Reshaping a minibinder against a Skermanella DUF5666 protein

The surface this binder covers on its target, a DUF5666 domain-containing protein from Skermanella, is built from strands and loops that mix nonpolar side chains with polar and charged ones. The binder is a helical miniprotein of 94 residues. All structures and binding outcomes here come from computation, not experiment.

Target sequence: MSKRLGLASSRIAVGLTLAVAAGTAAAQTTTMTTKADQPVTVQGEISGIEANHLTVKTRDGETRLTLASDARILSLTKSNAEAVASDSFIGAAGTSEKEEMIKAKVVVIYPKGSSGVSDDYLTWDMSSDSKMRNGTVQSIENGPDGRVIGLKYPQGGATVIIPSSASVMAAAPADRKTLKKGDHIFVPSADKADDGSLSTDMVAVGADGFDPQLQ

Starting binder: MSKLDEDDLVTMKEIKKIRKNIEKDIKKAKKEGNKKLVKGLKQMKKNLDQMVKNAGLPSSGDGDEDKRKVGISKYDYYPIIFIQAFFIAYFYSN

This is the structural model for those sequences.
Amino acid sequence: MSKRLGLASSRIAVGLTLAVAAGTAAAQTTTMTTKADQPVTVQGEISGIEANHLTVKTRDGETRLTLASDARILSLTKSNAEAVASDSFIGAAGTSEKEEMIKAKVVVIYPKGSSGVSDDYLTWDMSSDSKMRNGTVQSIENGPDGRVIGLKYPQGGATVIIPSSASVMAAAPADRKTLKKGDHIFVPSADKADDGSLSTDMVAVGADGFDPQLQ
Amino acid sequence: MSKLDEDDLVTMKEIKKIRKNIEKDIKKAKKEGNKKLVKGLKQMKKNLDQMVKNAGLPSSGDGDEDKRKVGISKYDYYPIIFIQAFFIAYFYSN
């Protein structure tokens, strides 16, 4: 039984769904992960762009990723609590010290005009002390531990405290032409073909060196 | 342990809770007729199950299945789950 051995073991177990498939002749000697259409996660830095192909430098080496002709790009930029405005739609995830109060570790400010459908979703308790909520900003105050946001969503409301240590990002749709070498990308579910090649119709990209992997 | 404390590992209870959340949202998306969101959430559930399977269950052997540790650091788990959830909310809600 594999103990949690080291980051490489854990990350390769998660990233076994991995981009490595692209570089390795090896041998998928095959376990139940040998099905050709198993999704794989790709994350890393763009090291090359050729037409609709990206070369991505990942922890396990370089891999090649093909963007579908209809691929949608979501650009993530570093932001801060001051960018959260009245009527913003945001997602917040973090620790919960009191009922329906979240001390955020991550905040995503959704694109303007995002629908309220997602505020019905992702109302999750992740563990006994962590929560995720999507909602519309109803109030903004400053408090001793950071900016204090009142959120509203169909199931109720929550208070989100955004401390200065929180990772805040703003999301916007982007054209694939804005992708460039050096950008950090995250692809949660690339399709793997029988020949090991990877493709996707969804890419999140951290613009201007922003790494959307949470800290 | 060399790089990760056992206290940093996700428990089966936590995995089940996330799985239940995904299943609840799948049911809601089906009721609303949002087929793309259903597909996205089902993919997320499959990815979660595959993560658990690949990580394995270190043998704690205590008979309390909910307290069993999964070979996944909560620091790895958190970014994957949250970023996927935000993508699905954006890409498949609109």
């Amino acid at each position: 039984m594999s103990k949690r051995l080291g980051l490489a073991s854990s990350r390769i177990a998660v990233g076994l769904t991995l981009a490595v498939a692209a570089g390795t002749a090896a041998a998928q000697t095959t376990t139940m992960t040998t099905k050709a259409d198993q999704p794989v996660t790709v994350q890393g830095e763009i090291s090359g762009i050729e037409a609709n192909h990206l070369t991505v430098k990942t922890r396990d080496g370089e891999t090649r990723l093909t963007l579908a002709s209809d691929a949608r790009i979501l650009s993530l930029t570093k932001s801060n609590a001051e960018a959260v405005a009245s009527d913003s739609f945001i997602g917040a995830a973090g620790t919960s010290e009191k009922e329906e109060m979240i001390k955020a570790k991550v905040v995503v400010i959704y694109p303007k005009g995002s629908s309220g459908v997602s505020d019905d979703y992702l109302t999750w308790d992740m563990s006994s002390d962590s929560k995720m909520r999507n909602g519309t900003v109803q109030s903004i105050e400053n408090g001793p531990d950071g900016r204090v946001i009142g959120l509203k969503y169909p199931q109720g409301g929550a208070t989100v405290i955004i401390p200065s240590s929180a990772s805040v990002m703003a999301a916007a749709p982007a054209d694939r032409k804005t992708l460039k070498k050096g950008d950090h990308i995250f692809v949660p579910s690339a399709d793997k073909a029988d020949d090991g090649s990877l493709s996707t119709d969804m890419v999140a990209v951290g613009a201007d060196g922003f790494d959307p992997q949470l800290q | 342990m060399s790089k990760l404390d056992e206290d940093d590992l996700v428990t089966m209870k936590e995995i089940k809770k996330i799985r239940k959340n995904i299943e609840k949202d799948i049911k809601k998306a089906k009721k609303e007729g949002n087929k793309k969101l259903v597909k996205g959430l089902k993919q997320m559930k499959k990815n979660l199950d595959q993560m658990v399977k690949n990580a394995g269950l270190p043998s704690s052997g205590d008979g309390d299945e909910d307290k069993r540790k999964v070979g996944i650091s909560k620091y790895d788990y958190y970014p994957i789950i949250f970023i996927q959830a935000f993508f699905i909310a954006y890409f498949y809600s609109n």

Each round applies a few replacements to the current lead, the best design so far. Because they arrive together, an outcome belongs to the whole set. Target residues are always labelled as such, and all others are the binder's.

Round 1 tries L4K/P79I/S93A. L4, in a loop, and P79, in helix 3, have no lasting contacts, while S93, at the end of that helix, rests on target V117 and S118. Predicted affinity is essentially unchanged, so the starting design remains the current lead. The binder docks differently, with I79 against target L74, Y110 and P111 and A93 out of contact, so gains may offset losses.

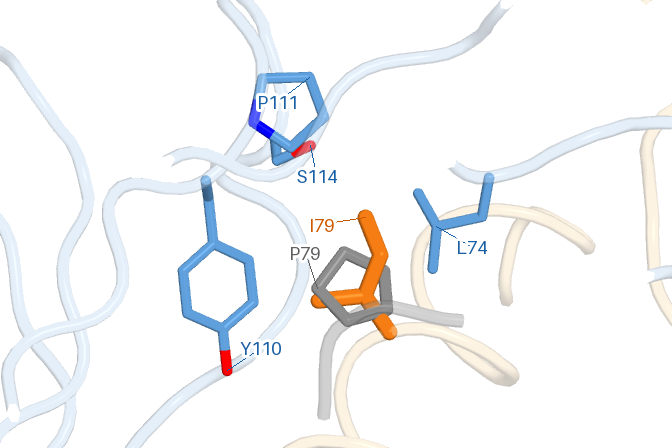
P79I near target L74, Y110 and P111, with the old binder laid onto the new pose (old side chain gray, new orange, target residues blue). In every panel, a dashed line is a polar contact in that particular model; the text goes by what most predictions agree on, which may be fewer bonds.

Round 2 brings E6D/A85R/F86A. Loop residue E6 is free of the target. In helix 3, A85 meets target L122, W124 and M132, and F86 meets target G91, V108 and M132. The variant performs about equally in silico and is not kept. In a shifted pose, R85 lies along target F89, Y110 and L122, and A86 touches target Y110. Arginine's long stem may partly make up for the missing ring.

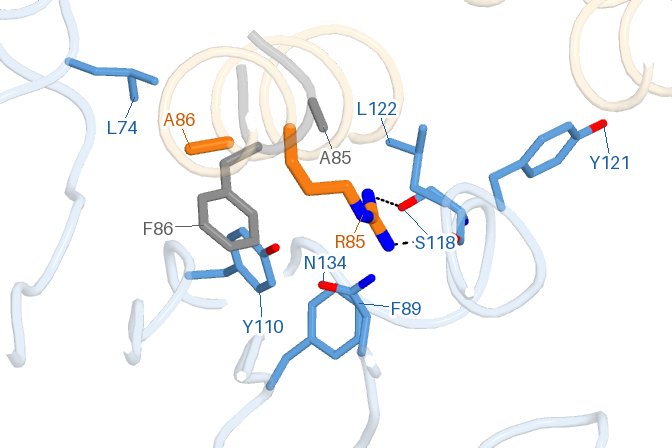
A85R/F86A among target F89, Y110 and L122.

In round 3, A29L/A85E/F86I changes the same pair along with A29 of helix 1, which sits against target Y121 and hydrogen-bonds to it through the backbone. Predicted affinity decreases sharply. No reliable complex emerges, but leucine may crowd the tyrosine, and glutamate may be costly in nonpolar surroundings.

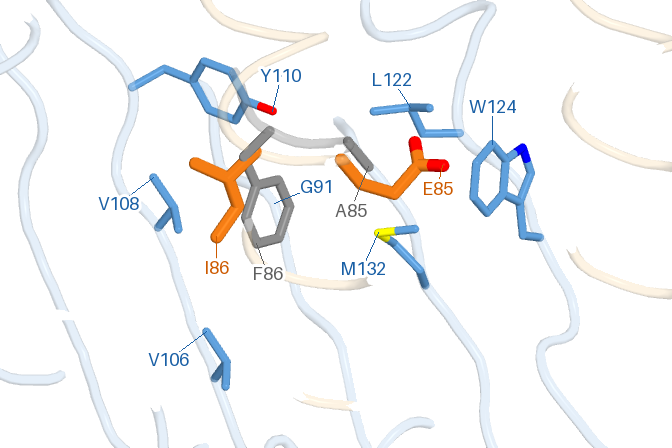
A85E/F86I laid onto the earlier pose, near target V108, L122 and M132.

Round 4 tests E14F/Y92I/N94A. E14 in helix 1 touches target S127, Y92 in helix 3 leans on target M202, and terminal N94 has no regular partner. The set is expected to reduce affinity greatly. The binder cannot be placed with confidence, so contacts offer no explanation.

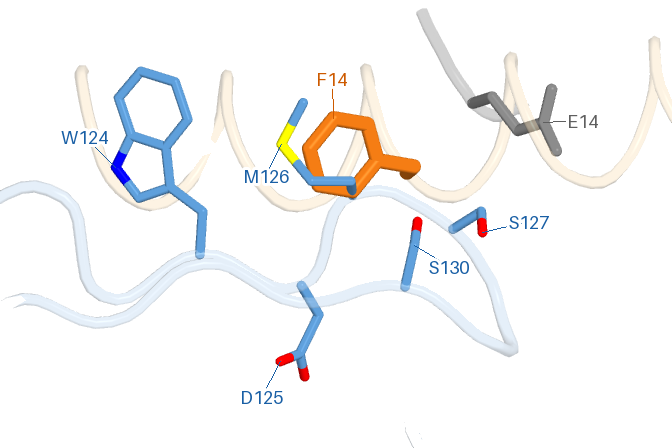
E14F laid onto the earlier pose, beside target M126 and S127.

A29F/Y92Q/S93H, in round 5, alters the alanine on target Y121, the tyrosine on target M202 and the serine on target V117 and S118. It underperforms badly in silico, and its placement is uncertain. Extra bulk at position 29 and loss of the ring at 92 are both recurring suspects.

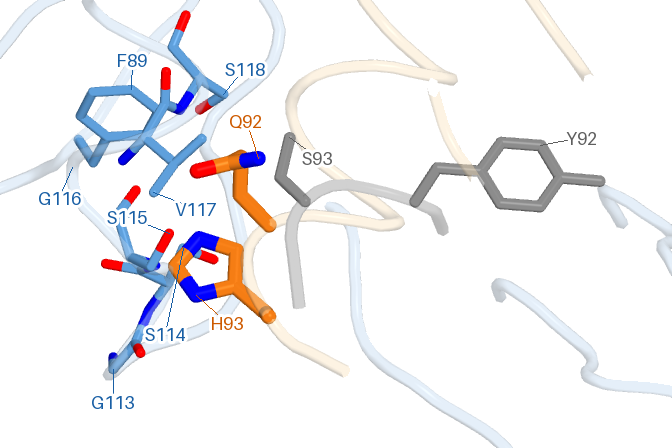
Y92Q/S93H laid onto the earlier pose, by the target stretch from G113 to S118.

Round 6 makes F87H/A89F in helix 3, where F87 nestles among target L74, F186 and A204 and A89 touches target L122. A large decrease in predicted affinity follows, with no trustworthy pose. Histidine may be too polar for that greasy patch, or phenylalanine too large for alanine's space.

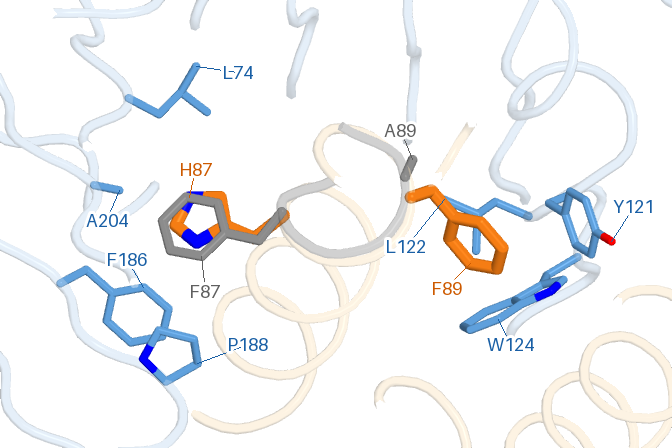
F87H/A89F laid onto the earlier pose, with target L74, L122, F186 and A204.

Round 7 combines L4Y/A29V/F87W, changing the free loop leucine, the alanine on target Y121 and the ring beside target F186. This is expected to reduce affinity severely. The binding geometry is unresolved, though both branched valine and broad tryptophan could disturb a close fit.

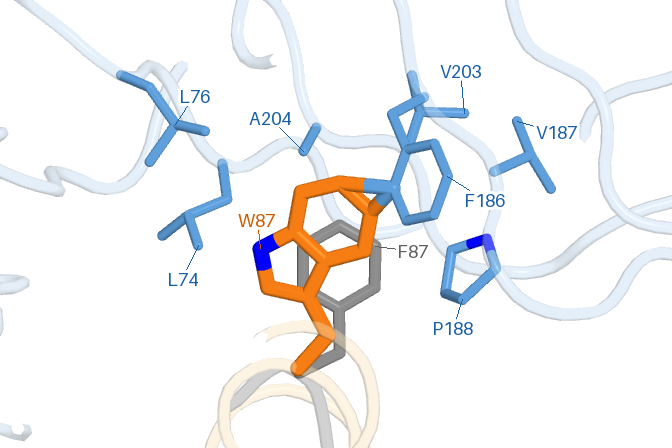
F87W with target L74, L76, F186 and A204.

Round 8 introduces L57I/F82K/Q84R. Loop residue L57 makes no stable contact. In helix 3, F82 lies against target A93, M126 and M132, and Q84 grazes target F186. Predicted affinity decreases. The pose shifts, and although R84 settles on target F186, K82 only brushes target V106 and D25 loses its hydrogen bond to target W124. Putting a charge in place of a well-packed ring is a likely cost.

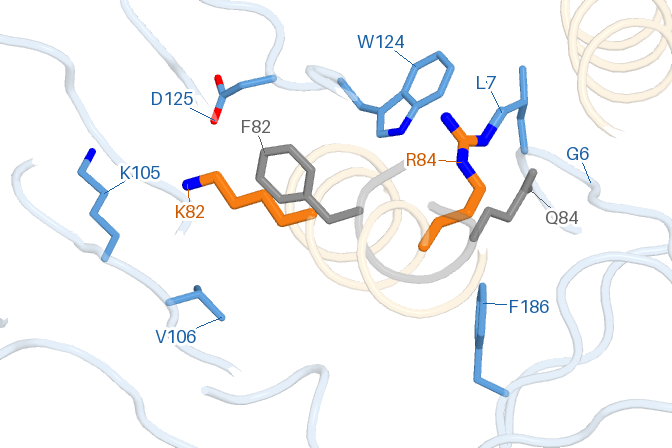
F82K/Q84R near target V106, W124 and F186.

In round 9 the set is N54V/P58W/Y90W. N54 in helix 2 skims target L16, loop residue P58 has no steady partner, and Y90 in helix 3 contacts target L74, Y110 and P111. The variant underperforms by a wide margin in silico and yields no convincing complex. Tryptophan may overfill the tyrosine's site, or the other replacements may unsettle the binder's fold.

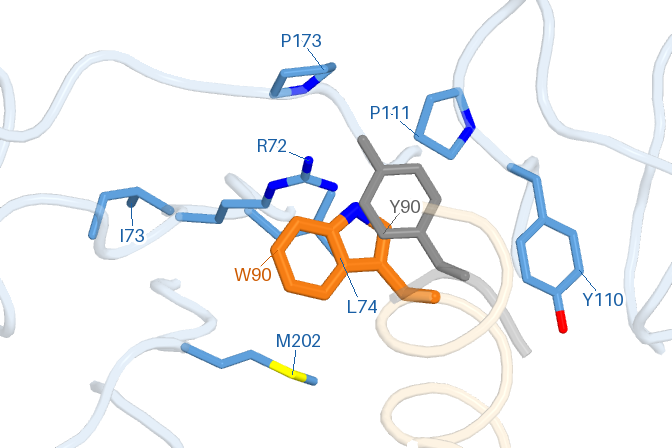
Y90W beside target L74, Y110 and P111.

Round 10 examines A89K/F91L/S93A. A89 touches target L122, and S93 touches target V117 and S118. F91 covers target R72, L74 and M202, with a backbone hydrogen bond to that arginine. Predicted affinity decreases steeply. In the shifted complex, K89 reaches target F89, L122 and N134 and bonds to the backbone of target Y121, but L91 loses both target L74 and the hydrogen bond. The new contacts apparently do not repay the losses.

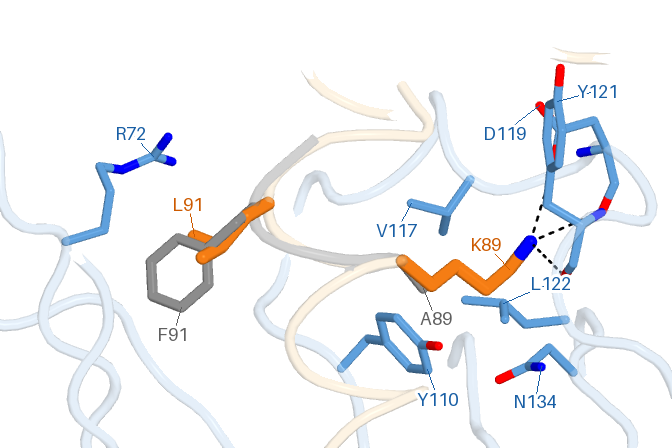
A89K/F91L with target R72, Y121, L122 and N134.

Round 11 applies E6L/N21R/P79Y. Of the old residues, only N21 in helix 1 engages the target, lying on target W124 and hydrogen-bonding to the backbone of target D125. The combination is expected to reduce affinity substantially. No dependable pose is found, but arginine may be too long to reproduce asparagine's bond.

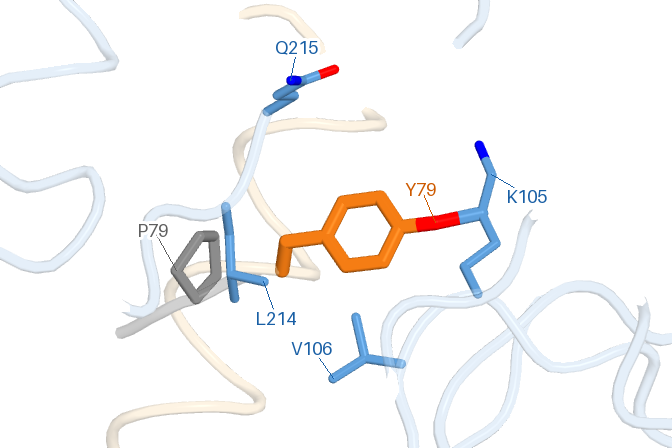
P79Y near target K105, V106, L214 and Q215.

Round 12 tries D49E/Y75E/Y78F. D49 in helix 2 and Y75 in helix 3 lack steady contacts, and Y78 only just reaches target K105 and S130. Predicted affinity increases, and this variant becomes the current lead. As the pose adjusts, F78 fits against target A93, G94, K105, M126 and S130, while F82 trades target M126 for target G91, A92 and V106. Neither glutamate finds a steady partner, which suggests that shedding the hydroxyl at 78 helps the rings seat more closely.

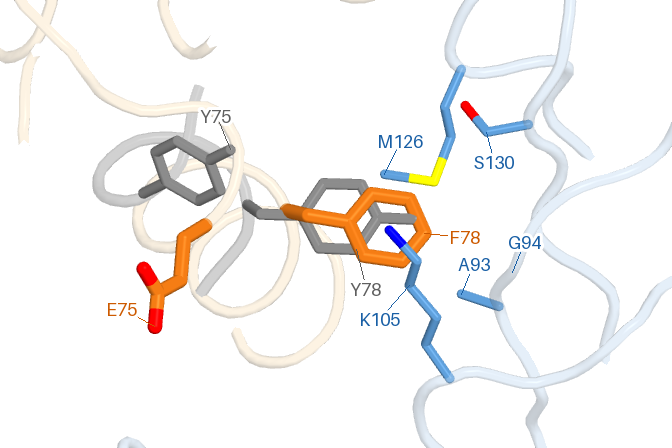
Y75E/Y78F with target A93, K105, M126 and S130.

Round 13 adds E14R/F86M/Y90M. In the current lead, E14 touches target S127, F86 meets target L74, L76, V108 and Y110, and Y90 meets target L74, Y110 and P111. In silico the variant underperforms heavily, with no clear docking arrangement. Flexible methionines may be poor substitutes for flat, rigid rings here.

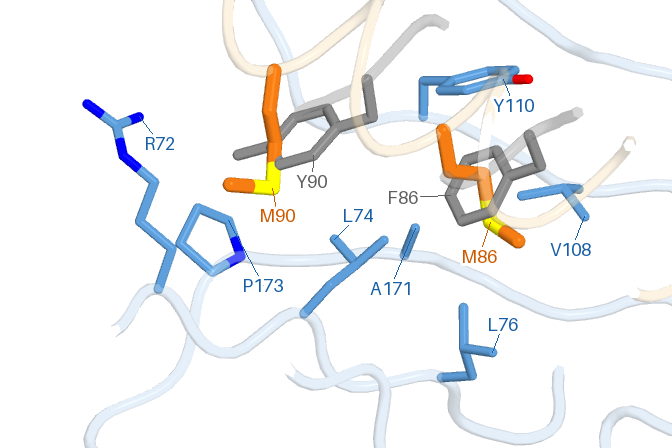
F86M/Y90M among target L74, L76, V108 and Y110.

Round 14 pairs I18V/P79T. I18 in helix 1 rests on target W124 and M126, and P79 has only a glancing contact with target Q213. The pair is expected to enhance affinity, and both are carried forward. V18 keeps the same partners and T79 has no steady one, but a shift brings K17 onto target M126, D25 onto target W124 and F86 onto target A171. The benefit may be indirect, with a smaller side chain or the removal of a rigid proline letting the helices settle.

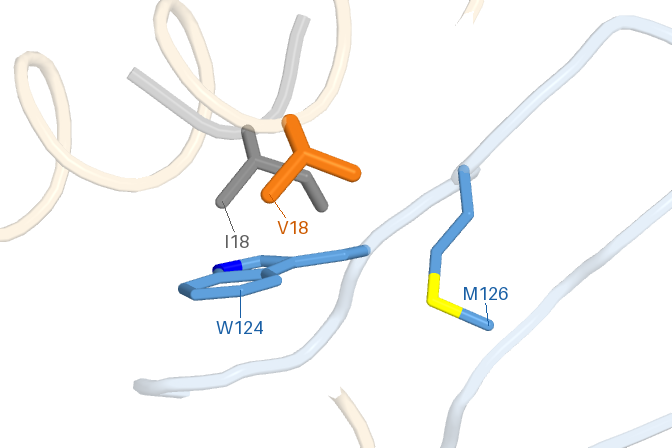
I18V against target W124 and M126.

Round 15 makes E14D/A85Y/S93A. E14 contacts target S127, A85 contacts target L122 and M132, and S93 contacts target V117. Predicted affinity decreases, so the current lead stays. The binder adopts another pose, with Y85 on target P188 and both D14 and A93 disengaged. Tyrosine's stiff ring probably cannot fit where alanine sits, whereas the arginine of round 2 can bend.

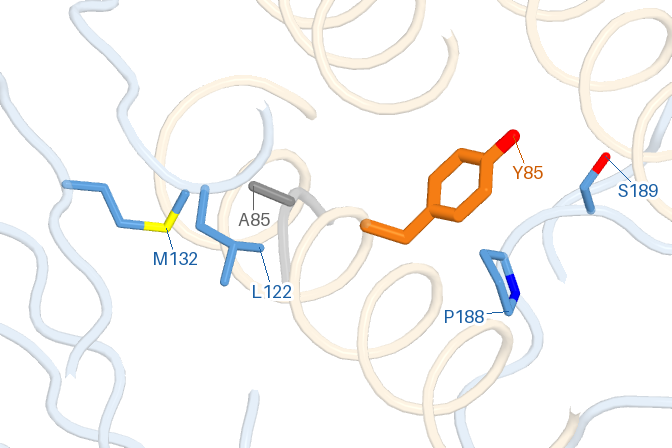
A85Y with target L122, M132 and P188.

Round 16 tests E32D/K36Y/F87Y. E32 in helix 1 touches and hydrogen-bonds to target Y121 but lies near the like charge of target D119. K36 in helix 2 similarly faces target R72, and F87 contacts target F186, A204 and L214. The variant outperforms the current lead in silico and takes its place. D32 keeps both the bond and the acidic neighbour, Y36 lightly touches target M202, and Y87 lies on target L76, F186 and A204. T79 gains target Q213 and Q215, though some contacts elsewhere lapse, including Y90 with target Y110. Relief of repulsion at 36 and repacking around 87 may both contribute.

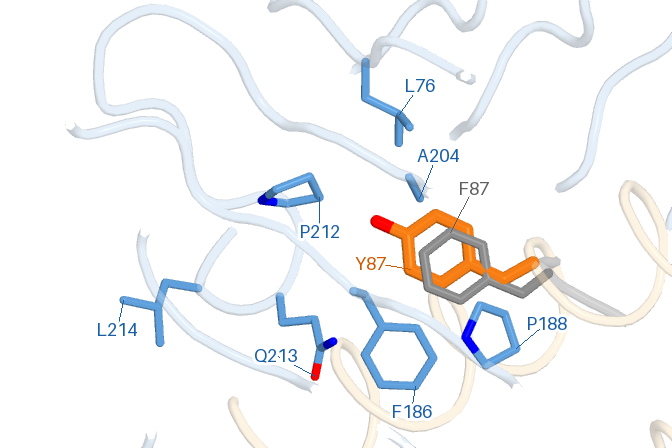
F87Y among target L76, F186, A204 and Q213.

Round 17 introduces N54K/T79N/Y87F. N54 grazes target R59, T79 meets target Q213 and Q215, and Y87 sits on target L76, F186 and A204. Predicted affinity decreases greatly. F87 retains those partners and adds target L74, but K54 and N79 hold no contacts, and in the shifted pose K28 and A29 lose their backbone hydrogen bonds to target Y121. The loss may therefore reflect a wider rearrangement and cannot be assigned to the missing hydroxyl alone.

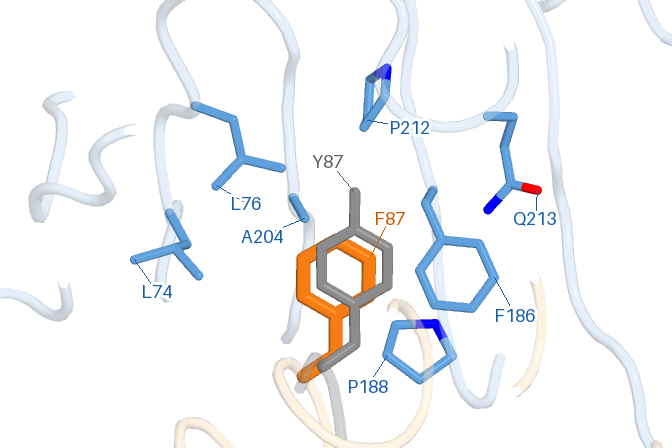
Y87F with target L74, L76, F186 and A204.

The best design overall comes from round 16. It carries I18V/E32D/K36Y/D49E/Y75E/Y78F/P79T/F87Y, and its predicted affinity is far above that of the starting binder.

Final binder: MSKLDEDDLVTMKEIKKVRKNIEKDIKKAKKDGNKYLVKGLKQMKKNLEQMVKNAGLPSSGDGDEDKRKVGISKEDYFTIIFIQAFYIAYFYSN

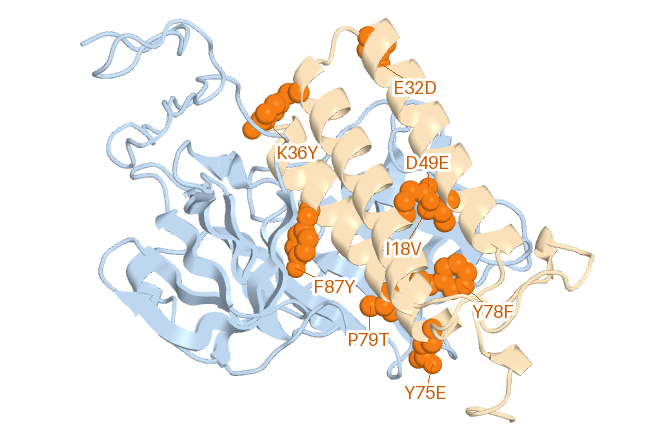
The whole final complex, with the target pale blue, the binder pale orange and side chains that differ from the start as orange spheres.

Against this target, the predictions favor an aromatic face on helix 3. That means phenylalanine at 78 on target M126, at 82 over target G91 to A93 and V106 to V108, and at 86 and 91 around target L74. It also means tyrosine at 87 by target F186, at 90 by target P111 and at 92 on target M202. On helix 1, they favor compact nonpolar residues at 18 and 29 against target W124 and Y121, with N21, D25 and D32 supplying hydrogen bonds to the same stretch. Threonine at 79, alanine at 85 and 89, and an uncharged residue at 36 near target R72 complete the preferred pattern.

The predictions disfavor sets that enlarge 29 or 89, put a charge at 82, place histidine or tryptophan at 87, or swap out the rings at 90 to 92. Since no replacement is tested alone, each of these preferences is an inference from combinations.